# A nanobody against MraZ: review of the interface

A phenylalanine on one helix of the bacterial transcriptional regulator MraZ is the landmark of this site. Leucines and aromatic residues from nearby helices, strands and loops join it in a hydrophobic surface, with polar and charged side chains close by.

Target sequence: MFIGEYQHNIDPKKRLALPSKFRKELGNKVVVTRGLDKCLFVYPAKIWKELAEKLGTLPMGESTTRSFVRLMLAGAVEGDMDSQGRVLLPEYLKEYAGLDKNVTVAGLFNRLEIWDEKKWNTYKTKAEENTDEIAEQLGKLGIY

Starting nanobody: EVQLVESGGGLVQAGGSLRLSCVASGIFASLDFAAWYRQPPGNERDWVATILGDFTLYADSVKGRFTVSRDNAKNTLYLQMNSLEPEDTATYYCWDFLAPIWGQGTLVTVSS

That landmark is MraZ Phe68, which the starting nanobody meets with Phe33 in CDR1, Leu52 in CDR2, and Phe97 and Leu98 in CDR3. Numbering runs sequentially along each chain and follows no antibody scheme. All structures and outcomes here reflect how a computational model sees the interface, and none comes from an experiment. Each design is built on and compared with the reference, meaning the best design so far, and every mutation is in the nanobody.

## CDR3 on the strands and CDR2 on the threonines

Ile101Ser scores far below the starting design, which remains the reference. In CDR3, Ile101 rests against the ring of MraZ Phe109, and with serine there the nanobody has no reliable predicted placement. A short, polar side chain probably covers this aromatic loop residue too poorly.

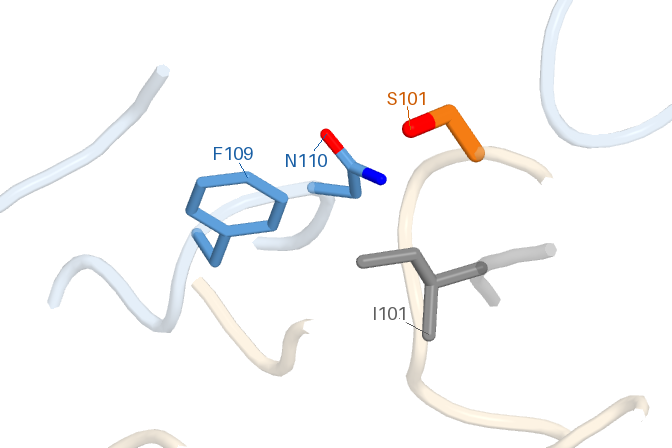
Ile101Ser overlaid on the reference pose near MraZ Phe109 and Asn110, with the old side chain gray, the new one orange and target residues blue. In every panel, a dashed line is a polar contact in that particular model; the text follows the consensus of the predictions, so the two can differ.

Thr50His+Leu98Ile is expected to enhance affinity and becomes the reference. In CDR2, Thr50 touches MraZ Leu58, whereas His50 lies against MraZ Thr65 and hydrogen bonds to it. In CDR3, Ile98 gives up leucine's contact with target Met72 but keeps Leu36, Phe41 and Phe68, along with its own backbone hydrogen bonds to target Tyr43 and Arg111.

The framework also adds contacts: Tyr37 hydrogen bonds to MraZ Thr57 and the backbone of MraZ Lys54, and Trp47 reaches MraZ Leu58. The new polar interactions may explain the predicted gain, but neither mutation can be credited alone.

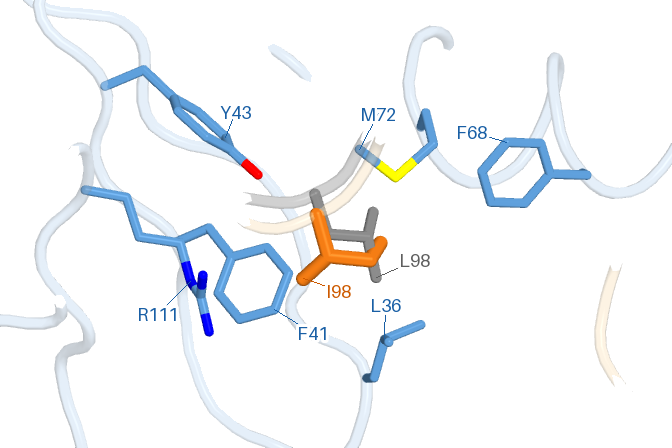
Leu98Ile among MraZ Leu36, Phe41, Tyr43, Phe68, Met72 and Arg111.

Ile98Tyr brings a large predicted loss. Ile98 sits among MraZ Leu36, Phe41 and Phe68, while the tyrosine variant cannot be docked with confidence. Since leucine and isoleucine both fit, this pocket seems to suit a medium aliphatic side chain better than a long ring tipped with a hydroxyl.

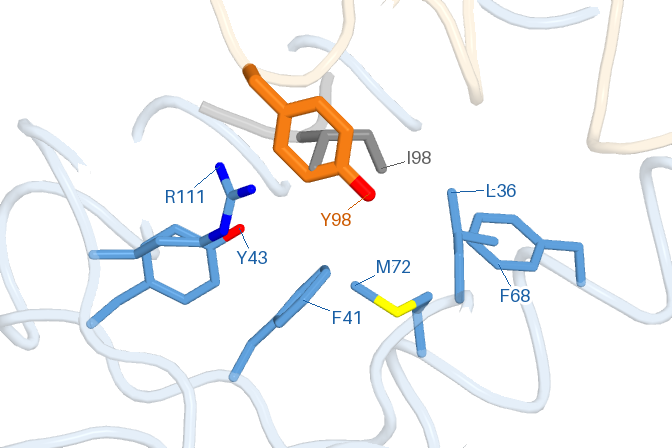
Ile98Tyr with MraZ Leu36, Phe41, Phe68 and their neighbors.

Phe55Lys scores above the reference and is carried forward. The CDR2 phenylalanine leans on MraZ Glu62 and Thr64, and the lysine retains only Thr64. A flexible, positively charged side chain may suit this polar, acidic edge better than a ring, but no salt bridge appears, so the contacts do not establish the cause.

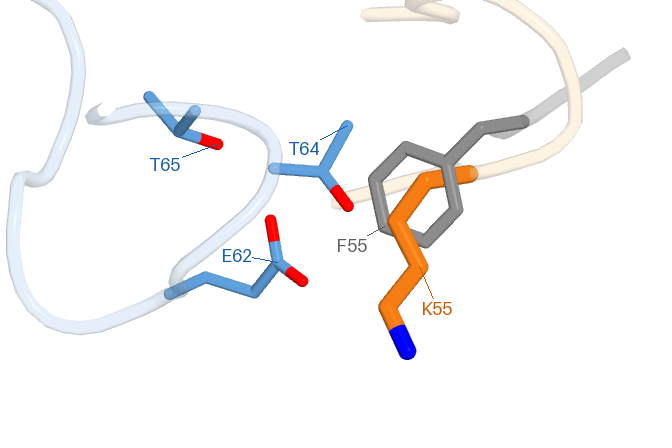
Phe55Lys beside MraZ Glu62, Thr64 and Thr65.

## CDR1 and CDR3 along the helices

Phe33Asn+Phe97Leu is expected to reduce affinity sharply. In the reference, Phe33 touches MraZ Phe68, and Phe97 spans MraZ Leu51, Lys54, Leu55, Leu58 and Phe68. The variant yields no trustworthy complex. Removing both rings probably leaves this hydrophobic patch underfilled, though the share of each mutation is unknown.

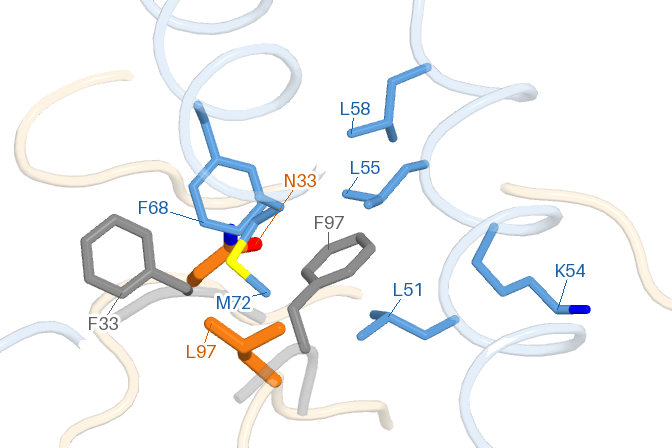
Phe33Asn+Phe97Leu overlaid on the reference pose, with MraZ Leu51, Lys54, Leu55, Leu58, Phe68 and Met72.

Ile27Glu+Trp95Ala scores far below the reference. CDR1 position 27 has no stable target contact before or after. Trp95 in CDR3 covers MraZ Glu50, Leu51 and Lys54, and alanine holds none of them. The nanobody shifts, separating its Tyr37 from target Lys54, its Leu52 from target Phe68 and its Lys55 from target Thr64. Losing the broad indole is a plausible cause, although the glutamate may contribute.

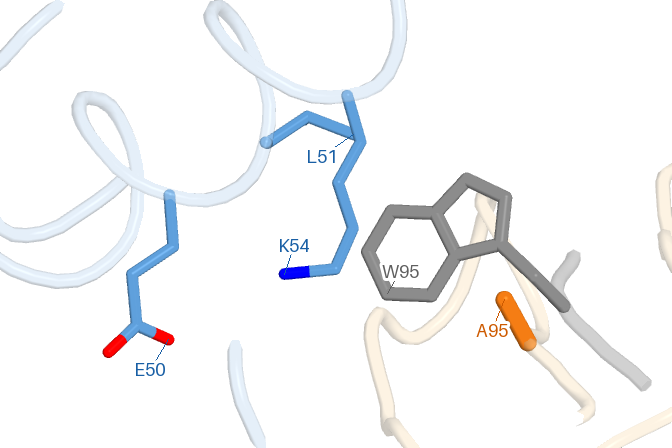
Trp95Ala facing MraZ Glu50, Leu51 and Lys54.

For Pro100Val, the predicted loss is large. This CDR3 proline nestles against MraZ Tyr43, Ile47 and Leu51, and its backbone hydrogen bonds to MraZ Asn110. With valine, the binding mode becomes uncertain. Valine is similarly small and nonpolar, which suggests that the backbone shape set by proline matters.

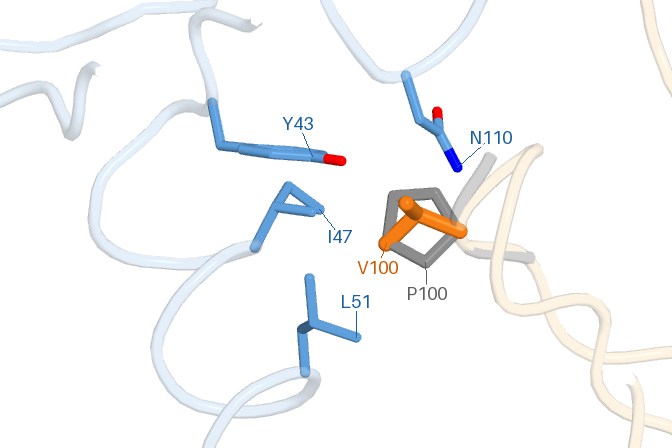
Pro100Val superimposed on the reference pose by MraZ Tyr43, Ile47, Leu51 and Asn110.

Phe28Ile+Pro100Val also scores far below the reference. At this stage CDR1 Phe28 only grazes MraZ Tyr123, while Pro100 has the packing and hydrogen bond just described. No dependable arrangement emerges for the variant. Pro100Val is damaging enough alone, so this design says little about isoleucine at position 28.

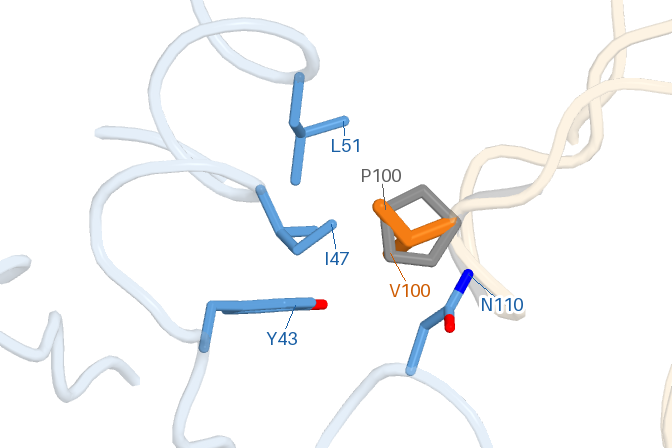
Pro100Val from the paired design, set on the reference pose with MraZ Tyr43, Ile47, Leu51 and Asn110.

Phe28Val+Phe33Asp gives a steep predicted loss. The two CDR1 rings supply a glancing touch on MraZ Tyr123 and packing against MraZ Phe68, respectively, and without them the nanobody's position is unresolved. A carboxylate beside the target's phenyl ring is probably costly to bury, but its effect is not isolated here.

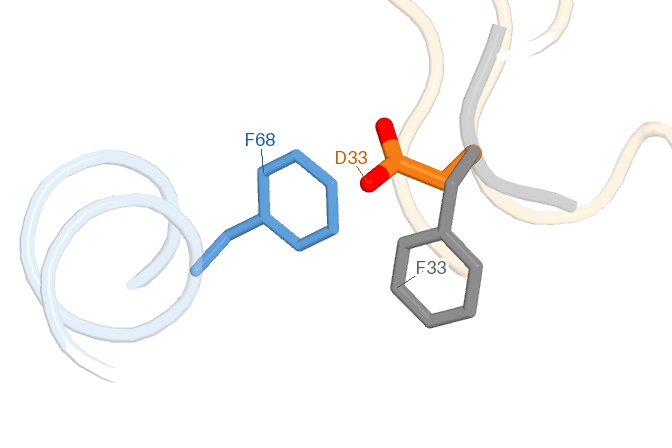
Phe33Asp overlaid on the reference pose next to MraZ Phe68.

Phe33Arg is expected to reduce affinity greatly. The reference's contact between Phe33 and MraZ Phe68 gives way to a complex too uncertain to interpret. This single mutation ties the loss to position 33, where arginine offers ample length but presumably puts a charge in nonpolar surroundings.

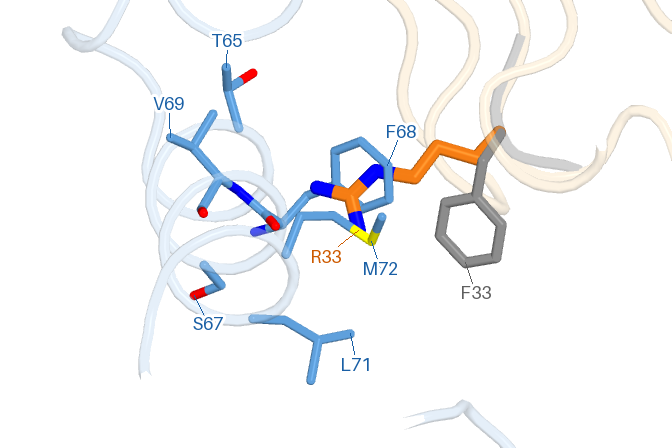
Phe33Arg placed on the reference pose among MraZ Thr65, Ser67, Phe68, Val69, Leu71 and Met72.

With Phe97Glu, the design scores far below the reference. The ring lies among MraZ Leu51, Lys54, Leu55, Leu58 and Phe68, and the glutamate variant finds no convincing fit. Any attraction to the target lysine is probably outweighed by the cost of stripping water from a charge among leucines.

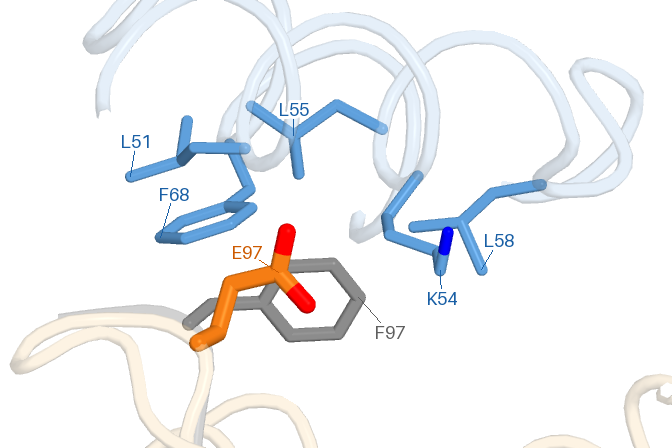
Phe97Glu with MraZ Leu51, Lys54, Leu55, Leu58 and Phe68.

## CDR3 at the target's Asn110 loop and the flank of CDR1

Ala99Gly+Pro100Val scores below the reference. In CDR3, Ala99 only brushes MraZ Tyr43, Asn110 and Arg111, whereas Gly99 makes a backbone hydrogen bond to Asn110, replacing the one from position 100. Val100 keeps proline's packing partners and adds MraZ Glu50, and framework Glu1 reaches MraZ Phe109. The predicted loss is milder than for Pro100Val alone, perhaps because glycine lets the loop bend to accommodate valine.

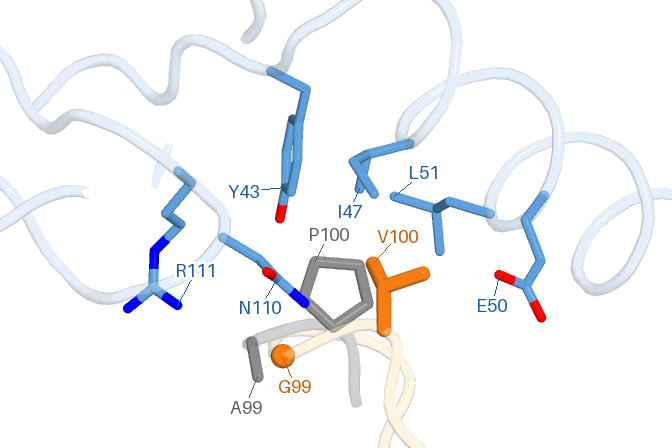
Ala99Gly+Pro100Val near MraZ Tyr43, Ile47, Glu50, Leu51, Asn110 and Arg111.

Ala99Gln produces a large predicted loss. Alanine's light contact with MraZ Tyr43, Asn110 and Arg111 might suggest room to grow, yet the glutamine variant has no well-defined placement. A longer side chain may crowd a stretch where the flanking nanobody residues hydrogen bond to the target through their backbones.

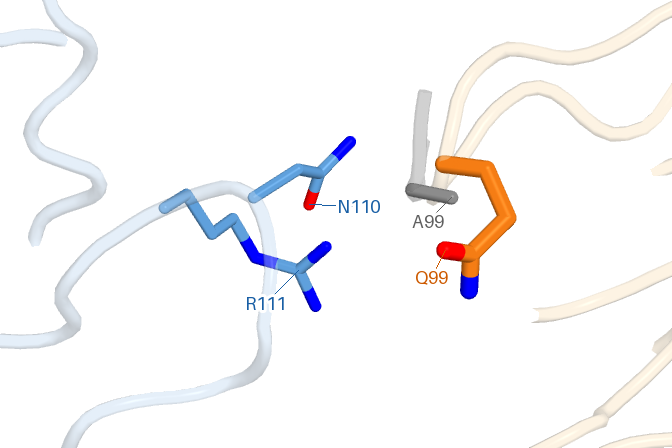
Ala99Gln beside MraZ Asn110 and Arg111.

Ile27Met is expected to reduce affinity substantially. Ile27 has no persistent contact with MraZ, but methionine leaves the modelled complex in doubt. The contacts do not explain this; an effect on the shape of CDR1 is one possibility.

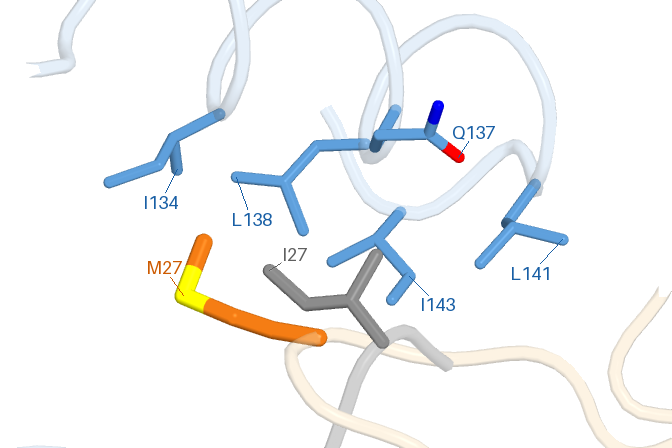
Ile27Met overlaid on the reference pose, with MraZ Ile134, Gln137, Leu138, Leu141 and Ile143.

## Around the target's Phe68 and Lys54

Leu52Ile+Ala99Ser brings a predicted gain and becomes the reference. In CDR2, Leu52 contacts MraZ Thr65 and Phe68, and isoleucine keeps both while adding Thr64. Ser99, like alanine, only skims MraZ Tyr43, Asn110 and Arg111. Branching closer to the backbone may fit position 52 better to the helix, and serine appears small enough for its place, but their contributions cannot be separated.

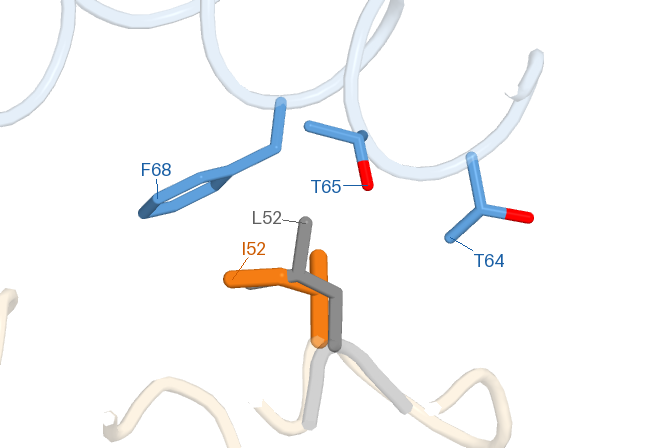
Leu52Ile against MraZ Thr64, Thr65 and Phe68.

Leu31Ile+Phe33Ile scores about level with the reference and is not carried forward. CDR1 position 31 makes no lasting target contact with either side chain. Phe33 now touches both MraZ Leu36 and Phe68, and Ile33 retains only Phe68. Set beside the asparagine, aspartate and arginine designs, this suggests that position 33 needs hydrophobicity more than an aromatic ring.

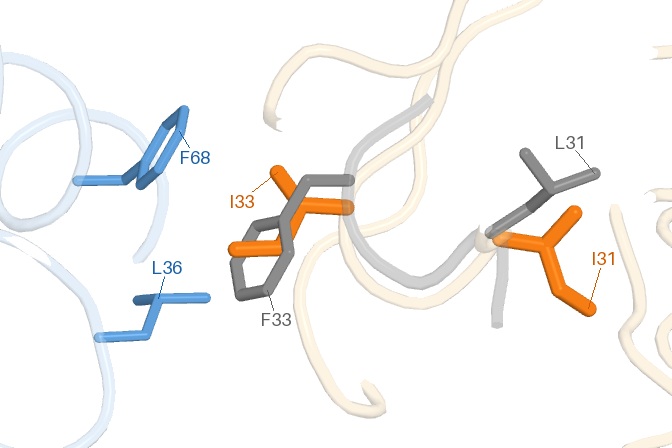
Leu31Ile+Phe33Ile with MraZ Leu36 and Phe68.

Trp95Gln leads to a heavy predicted loss. Tryptophan lies across MraZ Glu50, Leu51 and Lys54, and the glutamine variant cannot be positioned reliably. Although glutamine could hydrogen bond to the charged residues, this helix seems to favor a broad ring over the leucine and the nonpolar stems of its neighbors.

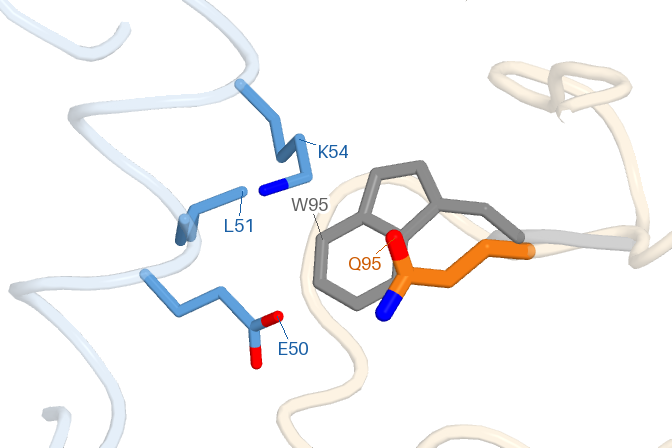
Trp95Gln superimposed on the reference pose at MraZ Glu50, Leu51 and Lys54.

Leu57Arg+Phe97Tyr scores far below the reference. In CDR2, Arg57 meets MraZ Pro59 and Glu62 just as leucine does, and Tyr97 retains all of phenylalanine's partners. Nanobody His50 moves its packing from target Thr65 to Leu58. Such modest changes do not account for so large a drop. Burying a hydroxyl among leucines may be costly, but the arginine could also be responsible.

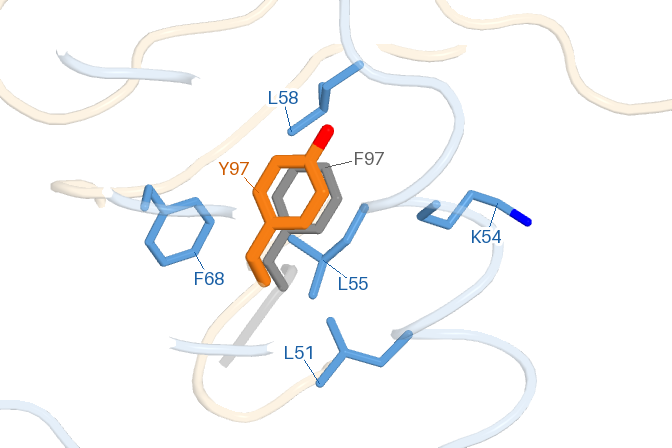
Phe97Tyr among MraZ Leu51, Lys54, Leu55, Leu58 and Phe68.

## The whole interface

The best design overall is Thr50His+Leu52Ile+Phe55Lys+Leu98Ile+Ala99Ser. It scores far above the starting nanobody, and its interface is predicted with moderate confidence.

Final sequence: EVQLVESGGGLVQAGGSLRLSCVASGIFASLDFAAWYRQPPGNERDWVAHIIGDKTLYADSVKGRFTVSRDNAKNTLYLQMNSLEPEDTATYYCWDFISPIWGQGTLVTVSS

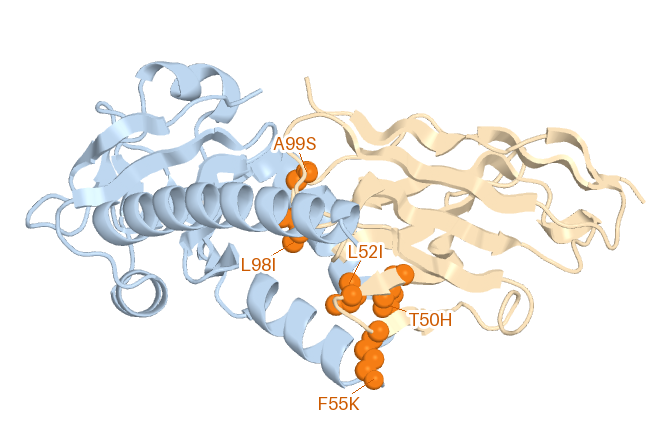
The final complex, with MraZ pale blue, the nanobody pale orange and side chains that differ from the start as orange spheres.

The predictions favor a hydrophobic center built mainly from CDR3. Trp95 covers the target helix at Glu50, Leu51 and Lys54, Phe97 lies between the target's leucines and Phe68, and an aliphatic residue at 98 fits against target Leu36 and Phe41. Pro100 suits the surface at target Tyr43 and Ile47, and Ile101 covers target Phe109. The loop's backbone hydrogen bonds to MraZ Tyr43, Asn110 and Arg111, an arrangement that seems to need a small residue at 99. In CDR1, a nonpolar residue at 33, phenylalanine or isoleucine, completes the packing on MraZ Phe68.

The CDR2 edge accepts more polarity. The favored combination has His50 hydrogen bonding to MraZ Thr65, Ile52 against the target's threonines and Phe68, and Lys55 beside target Thr64 and, in the final model, Glu62.

The predictions argue against charge at nanobody positions 33 and 97, smaller replacements for Trp95, bulk at 98 or 99, valine in place of Pro100 and serine in place of Ile101. They also favor keeping Ile27, even though it has no steady contact with MraZ.